Side-chain swaps in a minibinder against a GCN5-related N-acetyltransferase

The target, a GCN5-related N-acetyltransferase from Eubacteriales: MKQLKLVLPTSADEQEVWGYRKEFLEQGSSLDGSGGLAEAESFAQWYSKTLANRSEQTVCPGLVPATTFLAVDADGKLIGMIDIRHRLNEGLLRFGGNIGYSVRPCCRRQGYATQMLALALEECRKMQMQKVLVTCNKENIGSAKTIQKNGGVLENEVAGKENGEDRITQRYWITL

The starting 63-residue minibinder: NSSSVLSFTVESDDDNTYYVTDVDGRRYRLKLERRRRGFVYIDDDGNLQFLDSDGRLYPFPPV

Here is the predicted structure of the unmutated complex.
């Protein structure tokens, strides 16, 4: 497992970001923590959105401010993406949490998710956040372990319907 | 044993419209500009909400 770093997207990242997007779409994988990359019409539109999302003054109405990071290895390869929502609305407090992330399908199950969350928590400390909510579906044992390895403490579980199906979401707090 | 499942139902159609029917048979409808993944739930005030994958909240108006 290579050492990752988190970097902000730049206008020069189109090839890596669009290749990442393509890999997820071709495999039918959920592209979480990406600032809406799956739904983006173009890299330019996506990049502009990630810039606008970072500030309360520029974020789209109805959204909370968020910072999207690229997780890259020493060779500059894009391994994953992780998004930090600066605050929680009522729905994020229940289901979405402060953190969303994804790992490139070809790089999964190598400990990268655990490393990415640890790095994101350092970014949360720089933002002067005092605690971070991270959630996962109860059935997703891998995500639960990732959160627990980073000091997550289960607060409770909440029920909702996702795409018409019952889901139980586990809510973990990480104190910074 | 289904004691922890929610008692309302959620359906959707091809026109990006979500329908909820609660335990009393009341119906709610939410039309979005495009199909979104998300959660439907009842908040602490008893109101139906849709949380989309971007973290945006949409209340369900009654039909």
């Amino acid at each position: 497992m290579k050492q990752l770093k988190l970097v902000l997207p730049t206008s020069a990242d189109e090839q890596e970001v669009w290749g990442y997007r393509k890999e997820f779409l071709e495999q039918g994988s959920s592209l979480d923590g990406s600032g809406g990359l799956a739904e983006a019409e173009s890299f330019a539109q996506w990049y502009s959105k990630t810039l606008a999302n970072r500030s309360e003054q520029t974020v789209c109405p109805g959204l909370v401010p968020a910072t999207t990071f690229l997780a890259v290895d020493a060779d500059g390869k894009l391994i994953g993406m992780i998004d930090i929502r600066h605050r929680l609305n009522e729905g994020l407090l229940r289901f979405g949490g402060n953190i969303g992330y994804s790992v490139r399908p070809c790089c999964r199950r190598q400990g990268y998710a655990t490393q990415m969350l640890a790095l994101a928590l350092e970014e949360c400390r720089k933002m002067q956040m005092q605690k971070v909510l991270v959630t996962c579906n109860k059935e997703n044992i891998g995500s639960a372990k990732t959160i627990q390895k980073n000091g997550g403490v289960l607060e409770n579980e909440v029920a909702g319907k996702e795409n018409g199906e019952d889901r139980i979401t586990q809510r973990y707090w990480i104190t910074l | 044993n289904s004691s922890s499942v929610l008692s309302f139902t959620v359906e959707s159609d091809d026109d990006n419209t979500y329908y909820v029917t609660d335990v009393d048979g009341r119906r709610y409808r939410l039309k979005l500009e495009r199909r979104r993944r998300g959660f439907v739930y009842i908040d602490d005030d008893g109101n139906l909400q849709f949380l989309d994958s971007d973290g945006r909240l949409y209340p369900f108006p009654p039909v």

The site on the target includes a helical patch from E90 to F95, a strand from A159 to E162, a loop from C60 to L63, and the helix residues E39 and K49. All structures and binding effects here are computed and would need testing in the laboratory. Each design applies swaps to the binder that is best so far, the incumbent, beginning with the starting sequence.

Following D43->Y + L51->N, the target is predicted to be bound far worse than by the incumbent. No reliable pose emerges. D43 lies near the like-charged target E90, while L51 rests against target G91, L92 and F95. A polar asparagine plausibly suits that nonpolar patch poorly, though the tyrosine may share the blame.

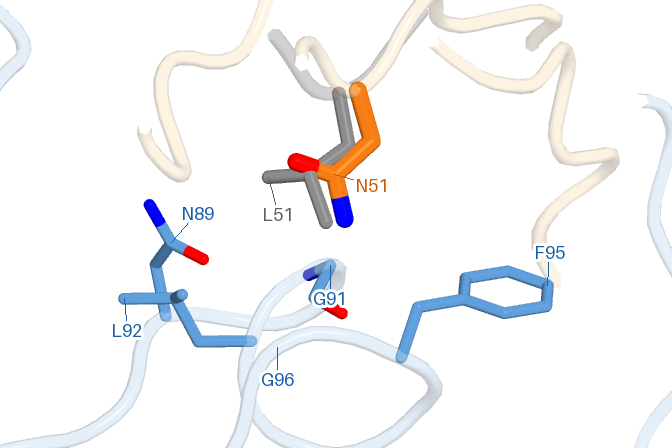
L51->N overlaid on the earlier pose near target G91, L92 and F95, with the old side chain gray, the new one orange and target residues blue. Each close-up shows one of several predicted models, with close polar atoms joined by dashes; only those that persist from model to model count as bonds in the text.

As a result of G38->A + L51->F + R56->Q, predicted affinity decreases sharply. Again the placement is uncertain. G38 only grazes the target, whereas R56 lies along target G62 and L63 and hydrogen-bonds to the P61 backbone. Phenylalanine keeps position 51 nonpolar but may be too bulky; the three effects cannot be separated.

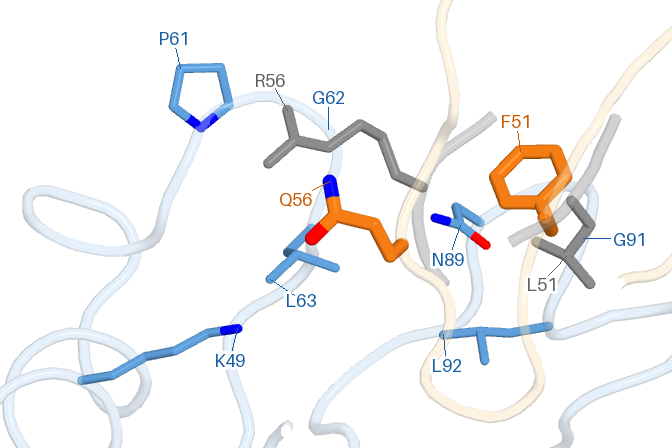
L51->F + R56->Q with target P61, G62, L63, G91 and L92.

For the binder carrying Y41->W, the modelled association is disfavored relative to the incumbent. The strand residue Y41 hydrogen-bonds to target E90 and the G91 backbone while contacting R94 and F95. Tryptophan still covers G91, R94 and F95 but makes neither bond, suggesting that the tyrosine hydroxyl matters.

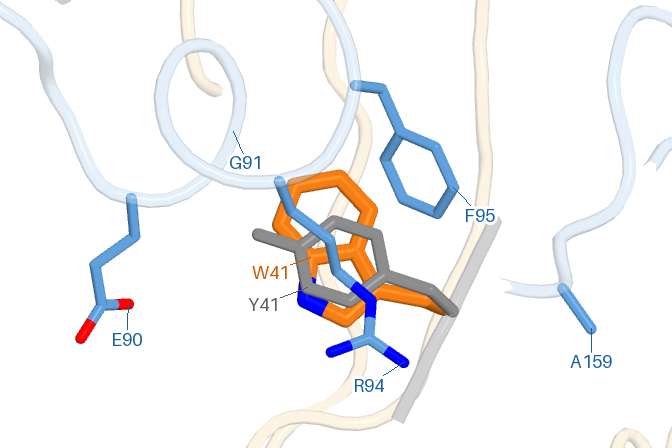
Y41->W with target E90, G91, R94 and F95.

Following F39->I + D54->Q, the target is expected to be bound better, and this design becomes the incumbent. Isoleucine keeps the strand's contacts with target F95 and R167 and trades E162 for G160. In the loop, glutamine replaces a salt bridge to target K49 with a hydrogen bond, touches target G36, and removes a negative charge beside target E39. Better fit, less repulsion or both could explain the gain.

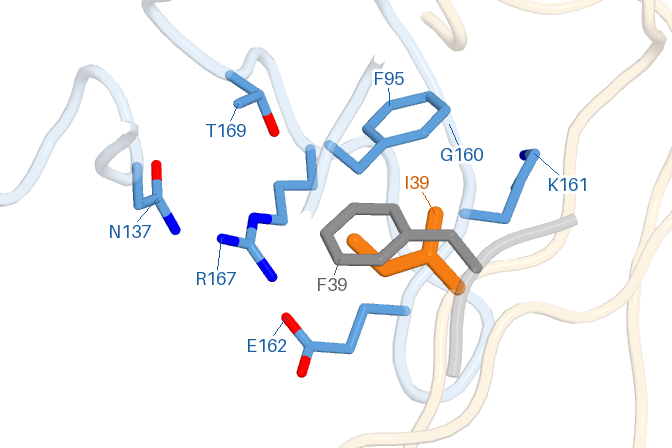
F39->I with target F95, G160, E162 and R167.

As a result of G38->A + Y41->F, computed affinity drops steeply. Alanine, like glycine, only brushes the target strand. Phenylalanine retains contact with target R94 and F95 but lacks the hydroxyl that bonds to E90. This agrees with the tryptophan result, although A38 may also contribute.

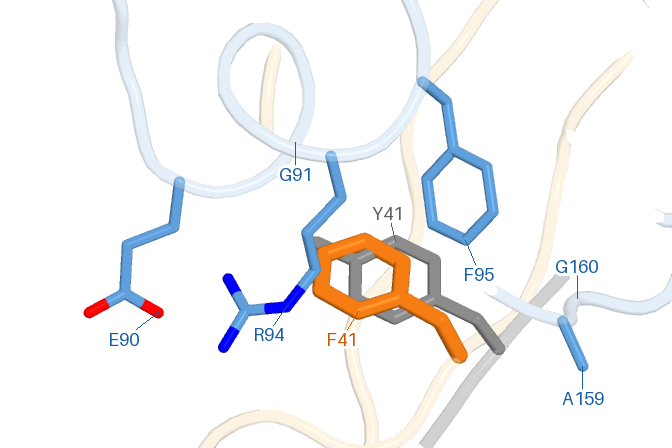
Y41->F with target E90, G91, R94 and F95.

For the binder carrying R34->L + Q54->K, the predicted association is strongly disfavored. In the incumbent, the loop residue R34 forms a salt bridge with target E41 and bonds to the target E39 backbone; leucine makes no lasting contact. Lysine at 54 loses the bond to target K49, perhaps because the two positive charges repel.

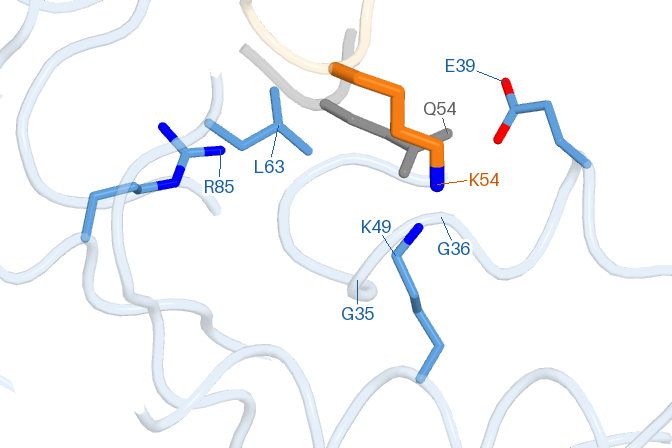
Q54->K with target G36, E39 and K49.

Following R34->Y + I42->E + R56->L, the target is predicted to be bound worse than by the incumbent. Y34 has no persistent contact, and position 42 stays at the fringe of target R94. L56 still lies against target G62 and L63 but cannot hydrogen-bond to P61 through its side chain. Binder Y41 also loses its bond to target E90, so several polar links go together.

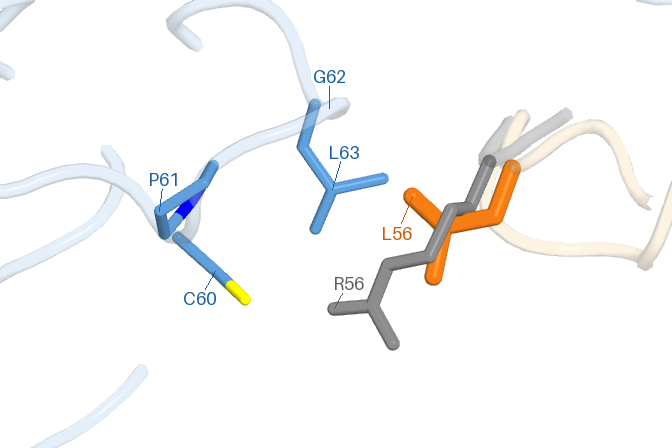
R56->L with target P61, G62 and L63.

As a result of S3->V, predicted affinity holds, and the incumbent stays. Serine skims target D166, and valine skims E157 to A159 and I168. Neither engages firmly, which probably explains the indifference.

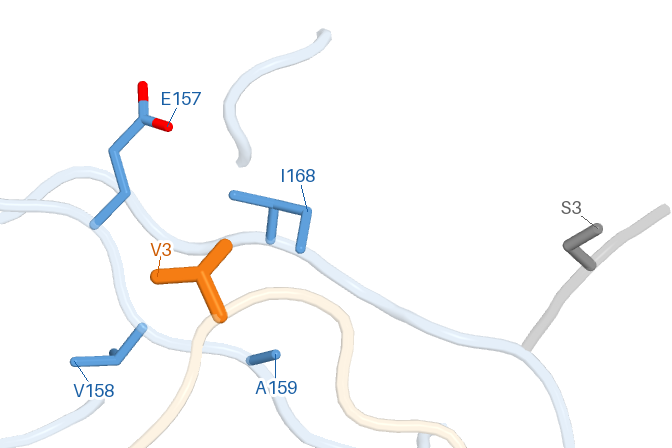
S3->V with target E157, V158, A159 and I168, the old binder overlaid on the new pose.

For the binder carrying F8->E, the computed association is less favorable than the incumbent's. F8, in a loop, rests on target K161 and bonds to it through the backbone. Glutamate scarcely reaches that lysine despite its opposite charge, and the backbone bond passes to binder L6. A ring against the lysine's hydrocarbon stem seems more useful here than an acid.

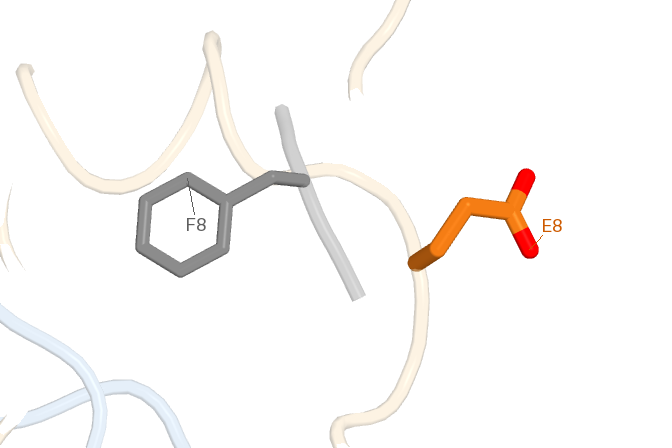
F8->E, with the old binder overlaid on the new pose.

Following L6->A + V23->E, the target is expected to be bound about as well as by the incumbent, which is retained. Alanine keeps leucine's contact with target K161 but gives up A159 and G160, apparently at little cost. Position 23 has no regular contact before or after.

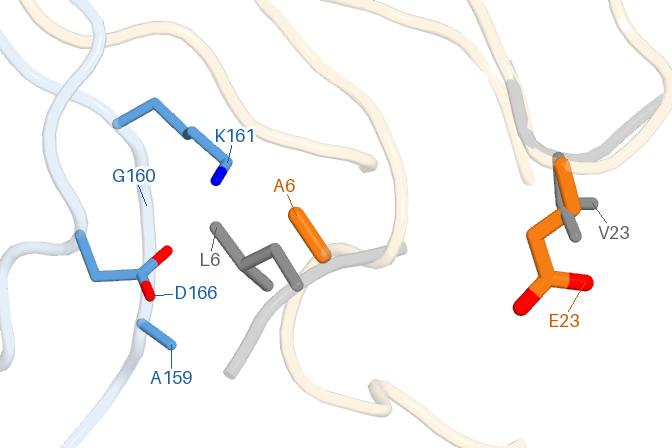
L6->A + V23->E with target A159, G160, K161 and D166.

As a result of R34->L + I39->T, modelled affinity decreases greatly. L34 again drops arginine's links to target E39 and E41. The smaller, more polar threonine keeps target F95 and G160 but loses R167. Position 39 may need a fuller hydrophobic side chain, but L34 is common to this and another large loss.

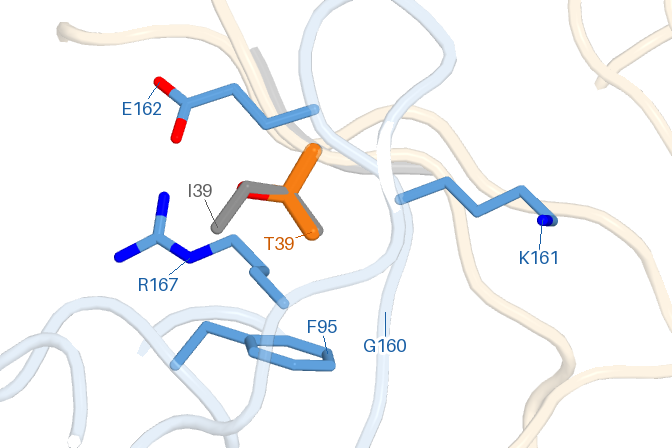
I39->T with target F95, G160 and R167.

For the binder carrying Y41->H + L57->F, the predicted association is heavily disfavored. The complex has no dependable pose. Histidine is shorter than tyrosine and may not reach target E90, while phenylalanine may crowd target N89 and G91, where L57 sits. Either could be responsible.

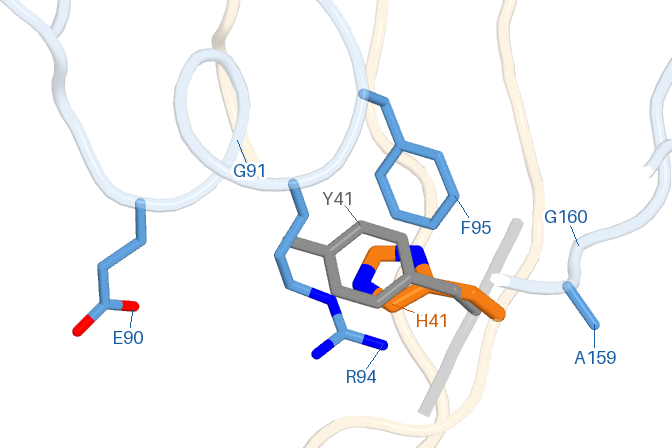
Y41->H with target E90, G91, R94 and F95.

Following R34->Q, the target is predicted to be bound about equally well, leaving the incumbent in place. Glutamine touches target E39 without arginine's hydrogen bond or its salt bridge to target E41. Those links therefore look dispensable, and their loss alone is unlikely to explain the L34 and Y34 designs.

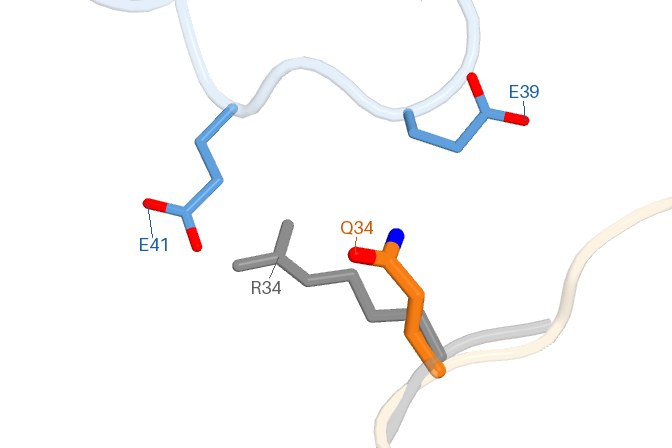
R34->Q with target E39 and E41.

As a result of L6->D, computed affinity is essentially unchanged, and the swap is not kept. Aspartate leaves target A159 to K161 and sits near the like-charged D166. Binder V5 takes over leucine's contacts with A159 and G160, so the terminal loop seems able to compensate by shifting.

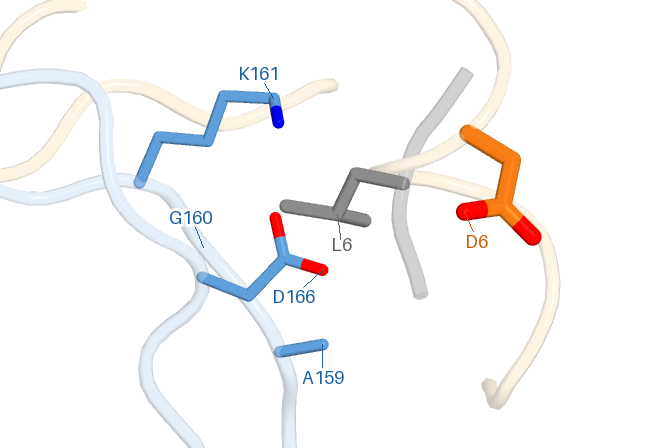
L6->D with target A159, G160, K161 and D166.

For the binder carrying L48->F, the predicted association is favored, making this the incumbent. Neither side chain at this strand position contacts the target consistently, and binder R34 loses its salt bridge to target E41. The contacts do not explain the gain; an effect on the binder's own fold is possible.

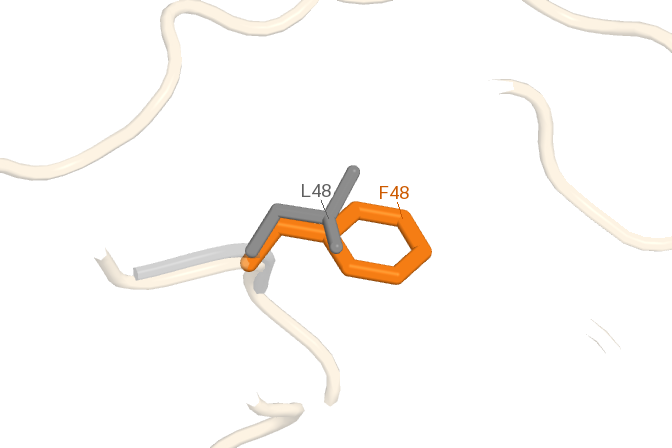
L48->F, with no target residue close enough to draw.

Following R35->P + Y58->S + V63->I, the target is expected to be bound better still, and this design takes over as incumbent. None of these positions has a stable target contact, before or after. Binder R37 loses a salt bridge to target D32, and Q54 its bond to target K49. Proline might stiffen its loop, but the contacts offer no explanation and no single swap can be credited.

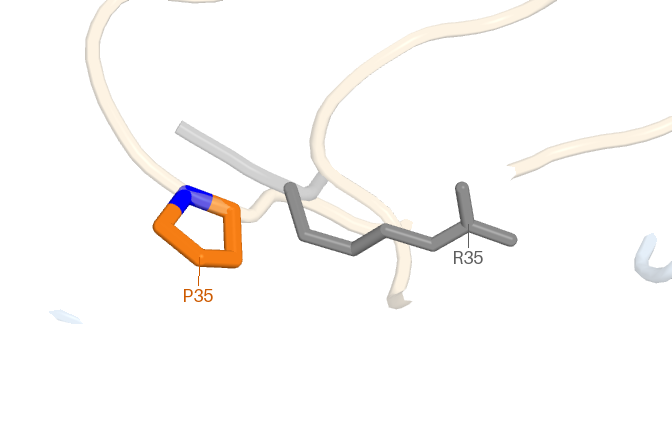
R35->P, with no target residue close enough to draw.

As a result of V5->H + R36->L + R56->H, predicted affinity decreases. Position 5 loses its backbone bond to target D166, as neighboring S4 loses its own bond to that residue. H56 stays against target G62 and L63 without bonding to P61. These losses may outweigh L36's new contact with target E39.

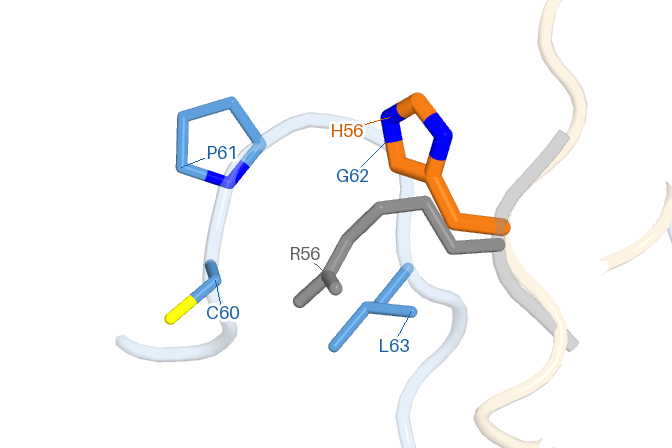
R56->H with target P61, G62 and L63.

The best design overall carries R35->P + F39->I + L48->F + D54->Q + Y58->S + V63->I. It is predicted to bind far better than the start, with a confidently modelled interface.

Its sequence: NSSSVLSFTVESDDDNTYYVTDVDGRRYRLKLERPRRGIVYIDDDGNFQFLDSQGRLSPFPPI

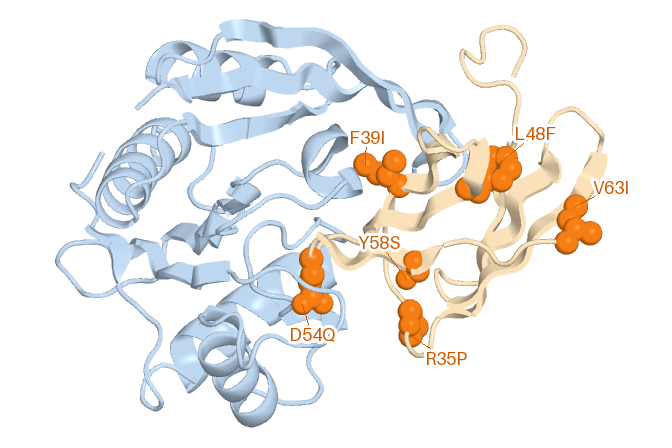
The final complex, with the target pale blue, the binder pale orange and side chains that differ from the start as orange spheres.

The predictions favor a binder whose strands cover target G91 and F95 with I39, Y41, L51 and L57, while V40 pairs backbone to backbone with target K161 and D44 forms a salt bridge with target R94. The clearest preferences are tyrosine at 41, whose hydroxyl reaches target E90, and phenylalanine over glutamate at 8, against target K161. Phenylalanine is also favored at 48, away from the interface.

With less certainty, because these swaps come in groups, the predictions favor isoleucine at 39, leucines at 51 and 57, neutral glutamine at 54, and arginine at 56 to bond to the target P61 backbone. Positions 3 and 6 tolerate the swaps tried, and 34 accepts glutamine. The choices to avoid are other rings at 41, an acid at 8 and, tentatively, alanine at 38, leucine or tyrosine at 34, and a charge at 54, between target E39 and K49.